Q: The target is an aldehyde-activating protein from Roseobacteraceae: MTQLPATGRCRCGAVTLTVTALPVMTAACHCTGCRKMSASAFSLSMMLPAEGLEVSGVAPVRGGAGEEPCTHMCCSVCHGWLFTRITGMDGLVNVRPTLFDAPDWAMPFIETMCEEKLPWANTPAAHRFDRFPEPEDFGSLMEAYRDRQT

The starting design is an 86-residue minibinder: GRRLSRERLDALLEYIVSLLKENEETDAMLIILMLLMNSKDSPEVIERLIEVLEDFLADNAGEDDEESRHRREAVEKVIEQLRRRQ

This is the structural model for those sequences.
Amino acid sequence: MTQLPATGRCRCGAVTLTVTALPVMTAACHCTGCRKMSASAFSLSMMLPAEGLEVSGVAPVRGGAGEEPCTHMCCSVCHGWLFTRITGMDGLVNVRPTLFDAPDWAMPFIETMCEEKLPWANTPAAHRFDRFPEPEDFGSLMEAYRDRQT
Amino acid sequence: GRRLSRERLDALLEYIVSLLKENEETDAMLIILMLLMNSKDSPEVIERLIEVLEDFLADNAGEDDEESRHRREAVEKVIEQLRRRQ
């Protein structure tokens, strides 16, 4: 299990991320936007309280155009995706878990936008959604994530 | 997604308040975010969220430990952000 605080870095090392709170959810997103942003079959993410993320080193820049409500932040040197801010909910931040030596955080608990997935792109996620979970079901998902075996 | 009825909205609002009472502010924020996305920032949903969160603050105004103050500050920030969406 990953210990706090944990540090992660962009590919070039210019940006350091320090995490002081456990993720409340981990996900793989198969949407075409995530695939283009990551140049991969899906993106991987973890949702944190924003106060649990500290950014140091070279200041990140906005990248990837984003779409409401998402502002994607990237390393200004190597251009790697680091985290995403959510407009209108400053208390949350969505962080790329593969920037850390944290295999438990990188493992998705849910998959979203599976209606857009590449047919061969499978993950060990416990729950799969053609689009997104319904809001009233998300509470049970967060409880199940908290109670997972890692 | 499923259409959001009044009964479903009321149940979600109660759940959000229950999370706040248990100091699960991050979970509450995530449910609020999911609700806003599902309702496409409906003015009715935003107004009900603000009302419920303001009632929570009023009901918990006298608590002065550090955890209670942090929680109030988090809720106040959420209310401010919801008002900006109006």
């Amino acid at each position: 299990m990953t210990q706090l605080p944990a540090t992660g870095r962009c590919r070039c090392g210019a940006v350091t991320l320090t995490v002081t709170a456990l993720p409340v959810m981990t996900a793989a997103c198969h949407c075409t936007g995530c695939r283009k942003m990551s140049a991969s079959a899906f993106s991987l993410s973890m949702m944190l309280p924003a106060e649990g993320l500290e950014v140091s080193g070279v200041a990140p820049v906005r990248g990837g155009a984003g779409e409401e409500p998402c502002t994607h932040m990237c390393c200004s040197v190597c251009h790697g995706w680091l985290f995403t801010r959510i407009t209108g909910m400053d208390g949350l931040v969505n962080v790329r878990p593969t920037l850390f030596d944290a295999p438990d955080w990188a493992m998705p608990f849910i998959e979203t936008m599976c209606e857009e997935k590449l047919p061969w792109a499978n993950t060990p996620a416990a729950h799969r959604f053609d689009r997104f979970p319904e809001p009233e079901d998300f509470g049970s998902l967060m409880e199940a994530y908290r109670d997972r075996q890692t | 997604g499923r259409r959001l009825s009044r009964e479903r909205l009321d149940a979600l609002l109660e759940y959000i308040v229950s999370l706040l009472k248990e100091n699960e502010e991050t979970d509450a924020m995530l449910i609020i975010l999911m609700l806003l996305m599902n309702s496409k920032d409906s003015p009715e949903v935003i107004e009900r969220l603000i009302e419920v969160l303001e009632d929570f603050l009023a009901d918990n105004a006298g608590e002065d430990d550090e955890e209670s103050r942090h929680r109030r500050e988090a809720v106040e920030k959420v209310i401010e952000q919801l008002r900006r969406r109006q």

Where do they meet?

A: All structures and binding outcomes here come from prediction, not measurement. Binder helix 2 lays Met29 through Met34 across a hydrophobic surface that includes target Met89, Leu92, Pro135, Phe138 and Met142. Binder Arg2 and Arg8 meet the target's acidic Glu134 and Glu136, while helix 4 follows the target loop from Thr87 to Asp90.

Q: Each round is compared with the best design so far, the parent sequence. Should I expect p.Arg8Phe + p.Leu33Ile + p.Leu36Arg to boost binding?

A: No, expect a steep decline. No reliable pose emerges. Phe8 cannot keep the salt bridges to target Glu134 and Glu136, and Arg36 may bring charge near target Met89, but no single replacement can be blamed.

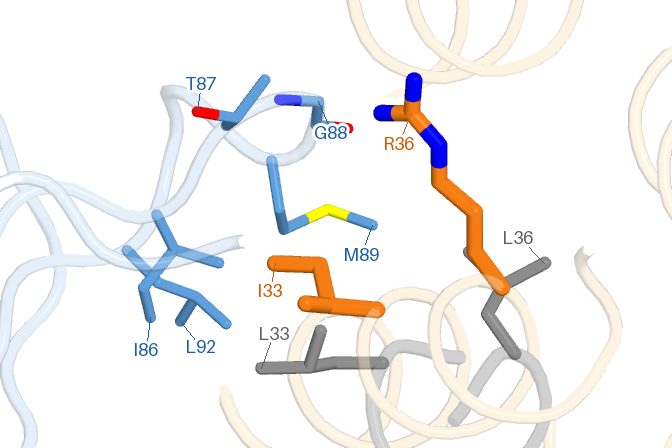
Replacements p.Leu33Ile + p.Leu36Arg are laid onto the parent pose, with old side chains gray, new ones orange and target residues, including Ile86, Met89 and Leu92, blue. Only one of the repeated predictions is pictured each time, with dashes for its possible hydrogen bonds; the text follows the consensus of the predictions, so the two can differ.

Q: Does p.Arg8Lys + p.Met29Gln + p.His70Lys give the target a stronger partner?

A: No, a weaker one is predicted. Lys8 stays positive but loses both salt bridges, and Lys70 drops the hydrogen bond to target Glu51. Gln29 trades contact with target Met89 for a hydrogen bond to the Gly91 backbone.

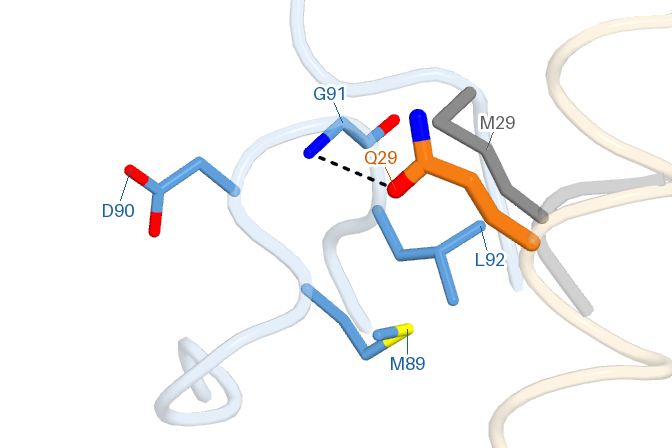
Replacement p.Met29Gln is shown with target Met89 through Leu92.

Q: How does the p.Lys40Glu variant bind compared with the parent sequence?

A: Far more weakly, by prediction. Neither side chain at this loop position holds a target contact, yet the pose shifts and binder Thr26 leaves target Val24 and Pro49. The charge reversal may act indirectly.

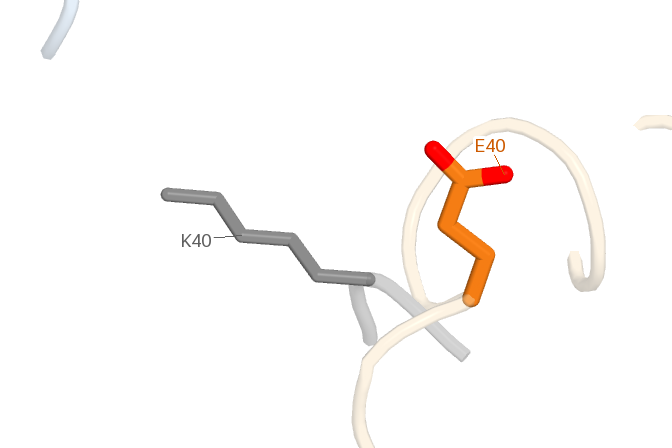
Replacement p.Lys40Glu is shown with the parent laid onto the new pose and no target residue nearby.

Q: Should I expect p.Gln81Gly to boost binding?

A: Yes, a boost is likely, and this becomes the parent sequence. Gln81 lay against target Gly88 through Asp90 and hydrogen-bonded to Asp90, whereas glycine only grazes Gly88. However, binder Arg84 now forms a salt bridge with that aspartate, and binder Asn38 bonds to target Glu134. Removing the side chain may free Asp90 for a charged partner.

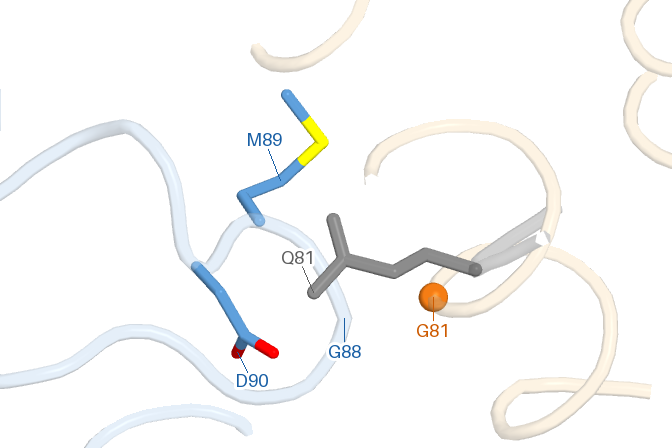
Replacement p.Gln81Gly appears beside target Gly88, Met89 and Asp90.

Q: Does p.Thr26Ile make a stronger partner?

A: No, a roughly equivalent one is predicted, so it is not kept. Isoleucine retains target Val24 and Pro49 and adds Leu92, but hydrogen bonds to target Glu51 and Glu134 disappear elsewhere, perhaps offsetting the extra packing.

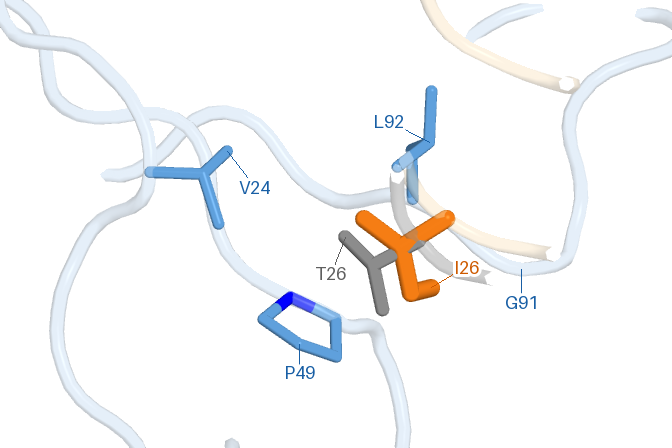
Replacement p.Thr26Ile is shown with target Val24, Pro49 and Leu92.

Q: Describe how the p.Leu82Pro variant binds.

A: It is predicted to bind far more weakly than the parent sequence. Leu82 only brushed target Gly88, so little direct contact is lost. Proline lacks the backbone hydrogen a helix needs and probably distorts helix 4.

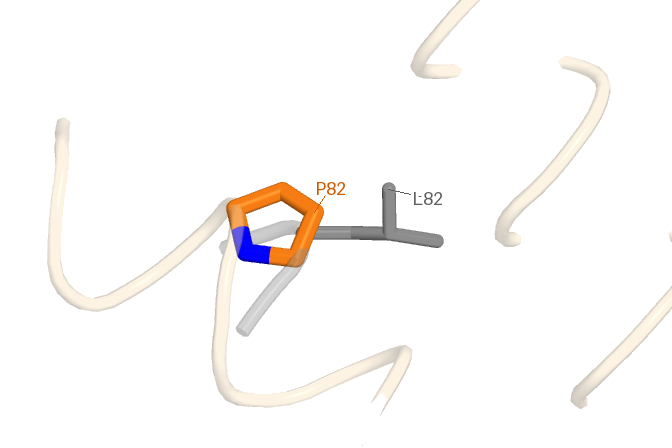
Replacement p.Leu82Pro appears with the parent laid onto the new pose and no target residue in range.

Q: Should I expect a boost from p.Leu30Arg + p.Leu33Phe + p.Arg85Met?

A: No, expect a decline. The binder docks differently: positions 30 and 33 leave target Leu92 for Phe132, and position 85 moves from the target's Thr87 loop to Pro135 and Glu136. Charge may suit the hydrophobic surface poorly, though this round does not isolate that effect.

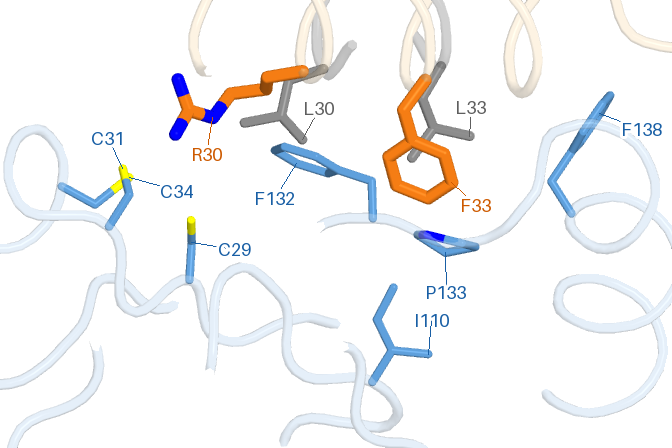
Replacements p.Leu30Arg + p.Leu33Phe appear near target Phe132, Pro133 and Phe138, with the parent laid onto the new pose.

Q: Does p.Met34Ile + p.His70Tyr + p.Val78Thr give the target a stronger partner?

A: No, expect a comparable one, and the parent sequence stays. Ile34 covers target Pro135 and Phe138 as methionine did, and Thr78, like valine, skims target Gly88. Tyr70 loses the hydrogen bond to target Glu51, which suggests that bond is dispensable.

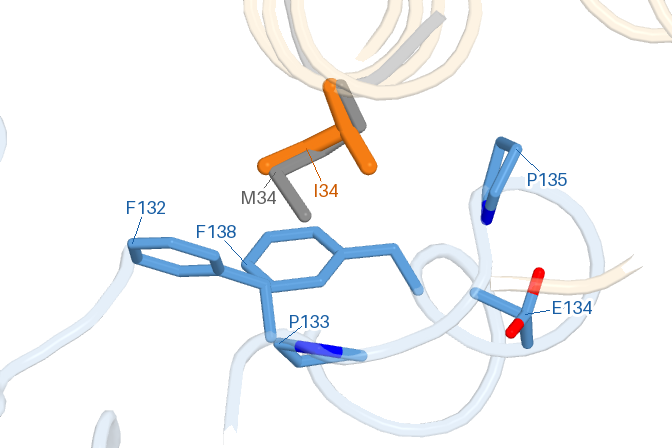
Replacement p.Met34Ile is shown with target Phe132 through Pro135 and Phe138.

Q: How does p.Asp27Lys + p.Met29Gln + p.Lys77Gln compare?

A: Its computed binding is about the same, so it is not carried forward. Position 27 switches its salt bridge from target Arg146 to Glu143, so either charge finds a partner. Gln29 again bonds to the target's Gly91 backbone, and Gln77 hardly reaches target Asp90.

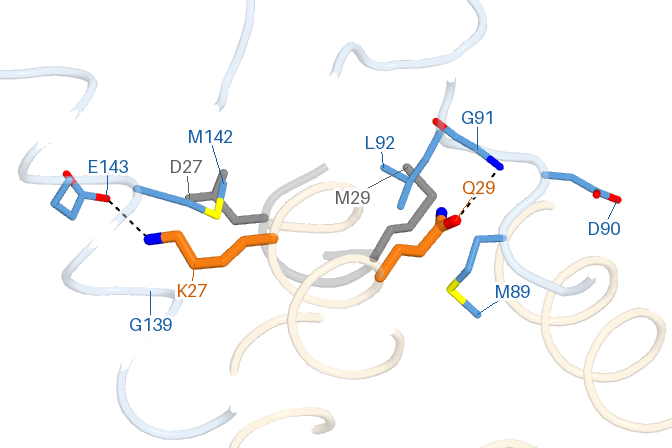
Replacements p.Asp27Lys + p.Met29Gln appear with target Gly91, Leu92, Met142 and Glu143.

Q: Should I expect p.Ile32Pro to boost binding?

A: No, expect a large decline. Ile32 rested on target Met89, and the variant has no dependable pose. Proline probably disrupts helix 2, the center of the interface.

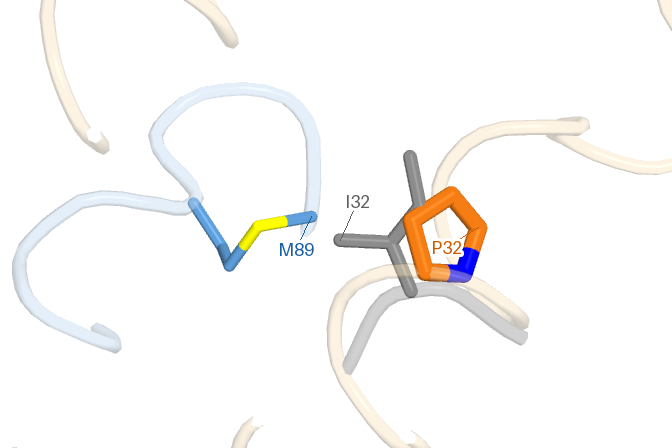
Replacement p.Ile32Pro is laid onto the parent pose beside target Met89.

Q: Does p.Ser18Gly + p.Met29Gln + p.Leu30Gly make a stronger partner?

A: No, a similar one is predicted, leaving the parent sequence in place. Leu30 touched target Val24, Met47, Leu92, Phe138 and Met142, and glycine gives up nearly all of that. Either the leucine contributes less than it appears to, or gains such as Gln29's bond to target Gly91 compensate. Position 18 stays off the interface.

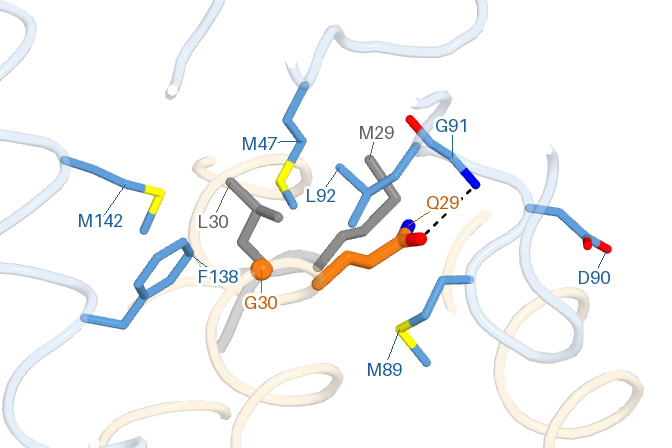
Replacements p.Met29Gln + p.Leu30Gly are shown with target Met47, Gly91, Leu92 and Phe138.

Q: Describe how the p.Ile31Ala variant binds.

A: More weakly than the parent sequence, as modelled. Isoleucine lay against target Phe138 and Met142, while alanine meets Pro135 instead. Hydrophobic bulk seems useful here.

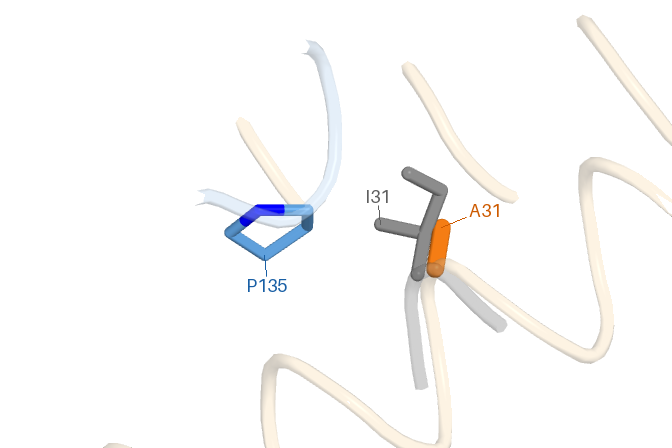
Replacement p.Ile31Ala appears by target Pro135, with the parent laid onto the new pose.

Q: Should I expect a boost from p.Leu35Phe?

A: No, expect a sharp decline. Phenylalanine sits more fully on target Pro135 than leucine did, but binder Arg2 loses its bonds to target Glu134 and Glu136. The larger ring may unsettle neighboring contacts.

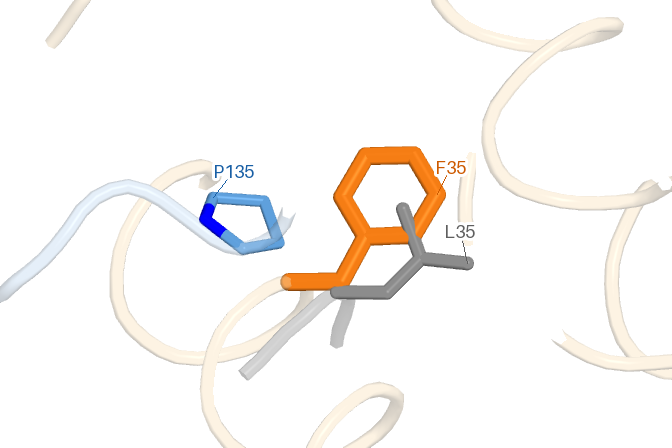
Replacement p.Leu35Phe is shown against target Pro135.

Q: Does p.Asn38Asp + p.Arg84Phe + p.Arg85Phe give the target a stronger partner?

A: No, a far weaker one is predicted, with no trustworthy pose. Phenylalanine side chains cannot reproduce the arginines' bonds to target Asp90 and Thr87, and Asp38 could repel target Glu134, the asparagine's former partner. Any of these may contribute.

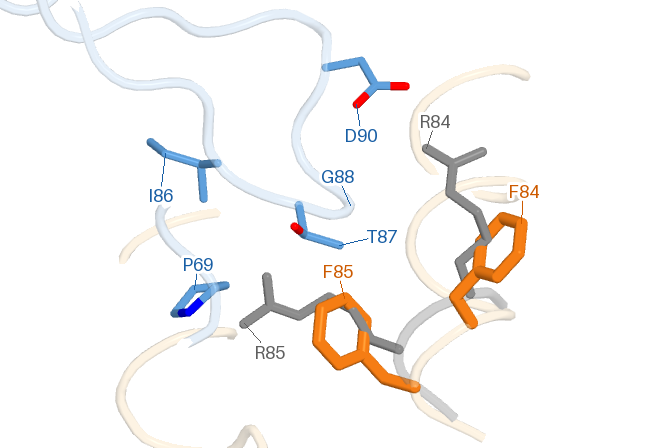
Replacements p.Arg84Phe + p.Arg85Phe are laid onto the parent pose near target Pro69, Thr87 and Asp90.

Q: How does p.Met29Val + p.Met34Val + p.Arg85Ser compare?

A: Its predicted binding is much weaker. The valines keep most of the methionines' contacts, although valine generally suits helices less well. Ser85 loses the arginine's hold on target Pro69, Gly88 and the Thr87 backbone.

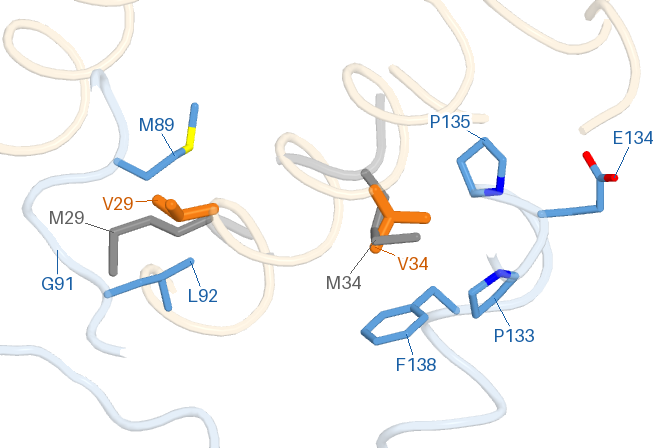
Replacements p.Met29Val + p.Met34Val appear with target Met89, Leu92, Pro135 and Phe138.

Q: Should I expect p.Arg85Ala alone to boost binding?

A: No, expect a large decline. Alanine scarcely reaches target Thr87, losing the backbone hydrogen bond and the packing on Pro69 and Gly88. Arginine's length and hydrogen-bond donors probably both matter, which fits every round that replaces it.

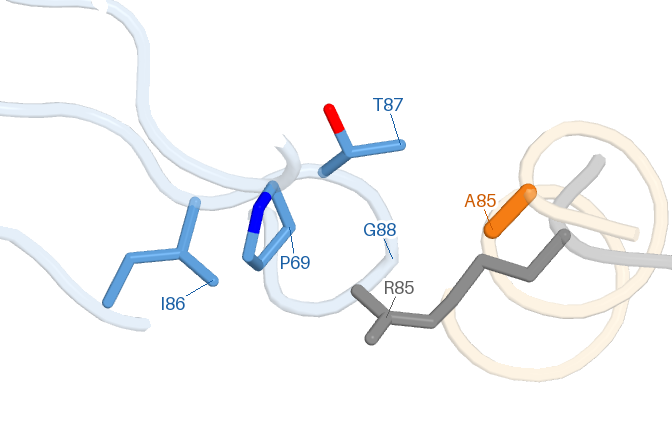
Replacement p.Arg85Ala is shown with target Pro69 and Ile86 through Gly88.

Q: Does p.Leu12Ile + p.Asp27Lys + p.Leu30Ala make a stronger partner?

A: Yes, a stronger one is predicted, and all three replacements are kept. Ile12 preserves contact with target Pro135 and Glu136. Lys27 pairs with target Glu143, despite lying near the like-charged Arg146. Ala30 covers less than leucine but still meets target Phe138 and Met142, while binder Ile31 and Leu35 gain packing on target Pro135. A smaller residue may let helix 2 settle differently, but the credit cannot be divided.

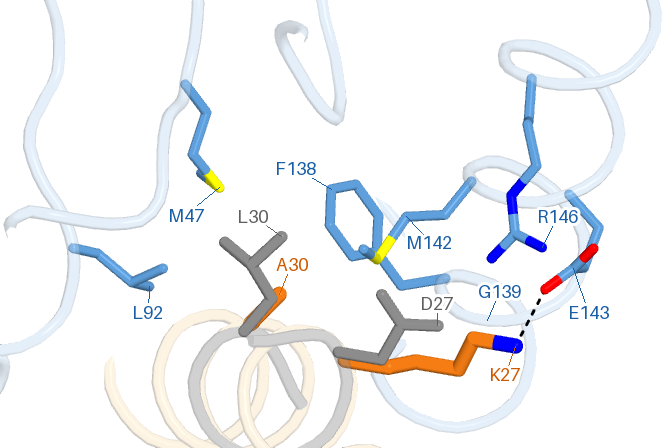
Replacements p.Asp27Lys + p.Leu30Ala appear with target Phe138, Met142, Glu143 and Arg146.

Q: Which design is best overall?

A: The one carrying p.Leu12Ile + p.Asp27Lys + p.Leu30Ala + p.Gln81Gly, which has a confidently modelled interface and is predicted to bind far better than the start: GRRLSRERLDAILEYIVSLLKENEETKAMAIILMLLMNSKDSPEVIERLIEVLEDFLADNAGEDDEESRHRREAVEKVIEGLRRRQ

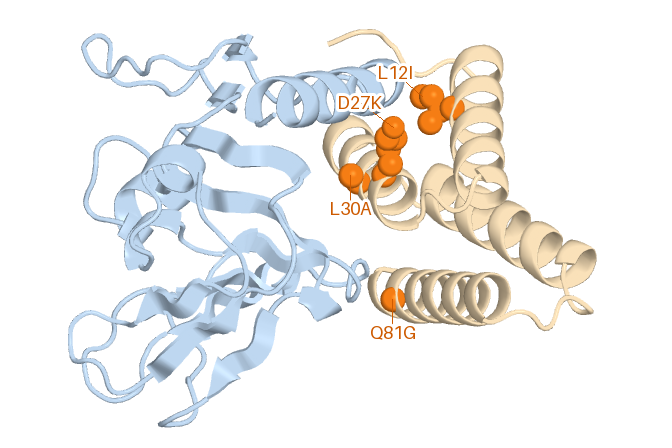
The final complex shows the target in pale blue and the binder in pale orange, with side chains that differ from the start as orange spheres.

Q: What does this target want from a binder?

A: The predictions favor an intact hydrophobic helix across target Met89, Leu92, Pro135 and Phe138, with a bulky side chain at binder position 31, nonpolar ones at 32 through 34, and leucine over phenylalanine at 35. In the combinations tried, position 30 can be small and 27 can carry either charge.

Around that core, they favor positive binder residues. Arg85, reaching the target's Thr87 backbone, has the clearest support. Arg2 and Arg8 face target Glu134 and Glu136, and Arg84 pairs with target Asp90 once position 81 is glycine.

They disfavor proline in helices 2 and 4, glutamate at binder position 40 and every tried replacement of Arg85. Replacing Arg8 or putting arginine at 30 also looks unfavorable, though that evidence comes only from combined replacements.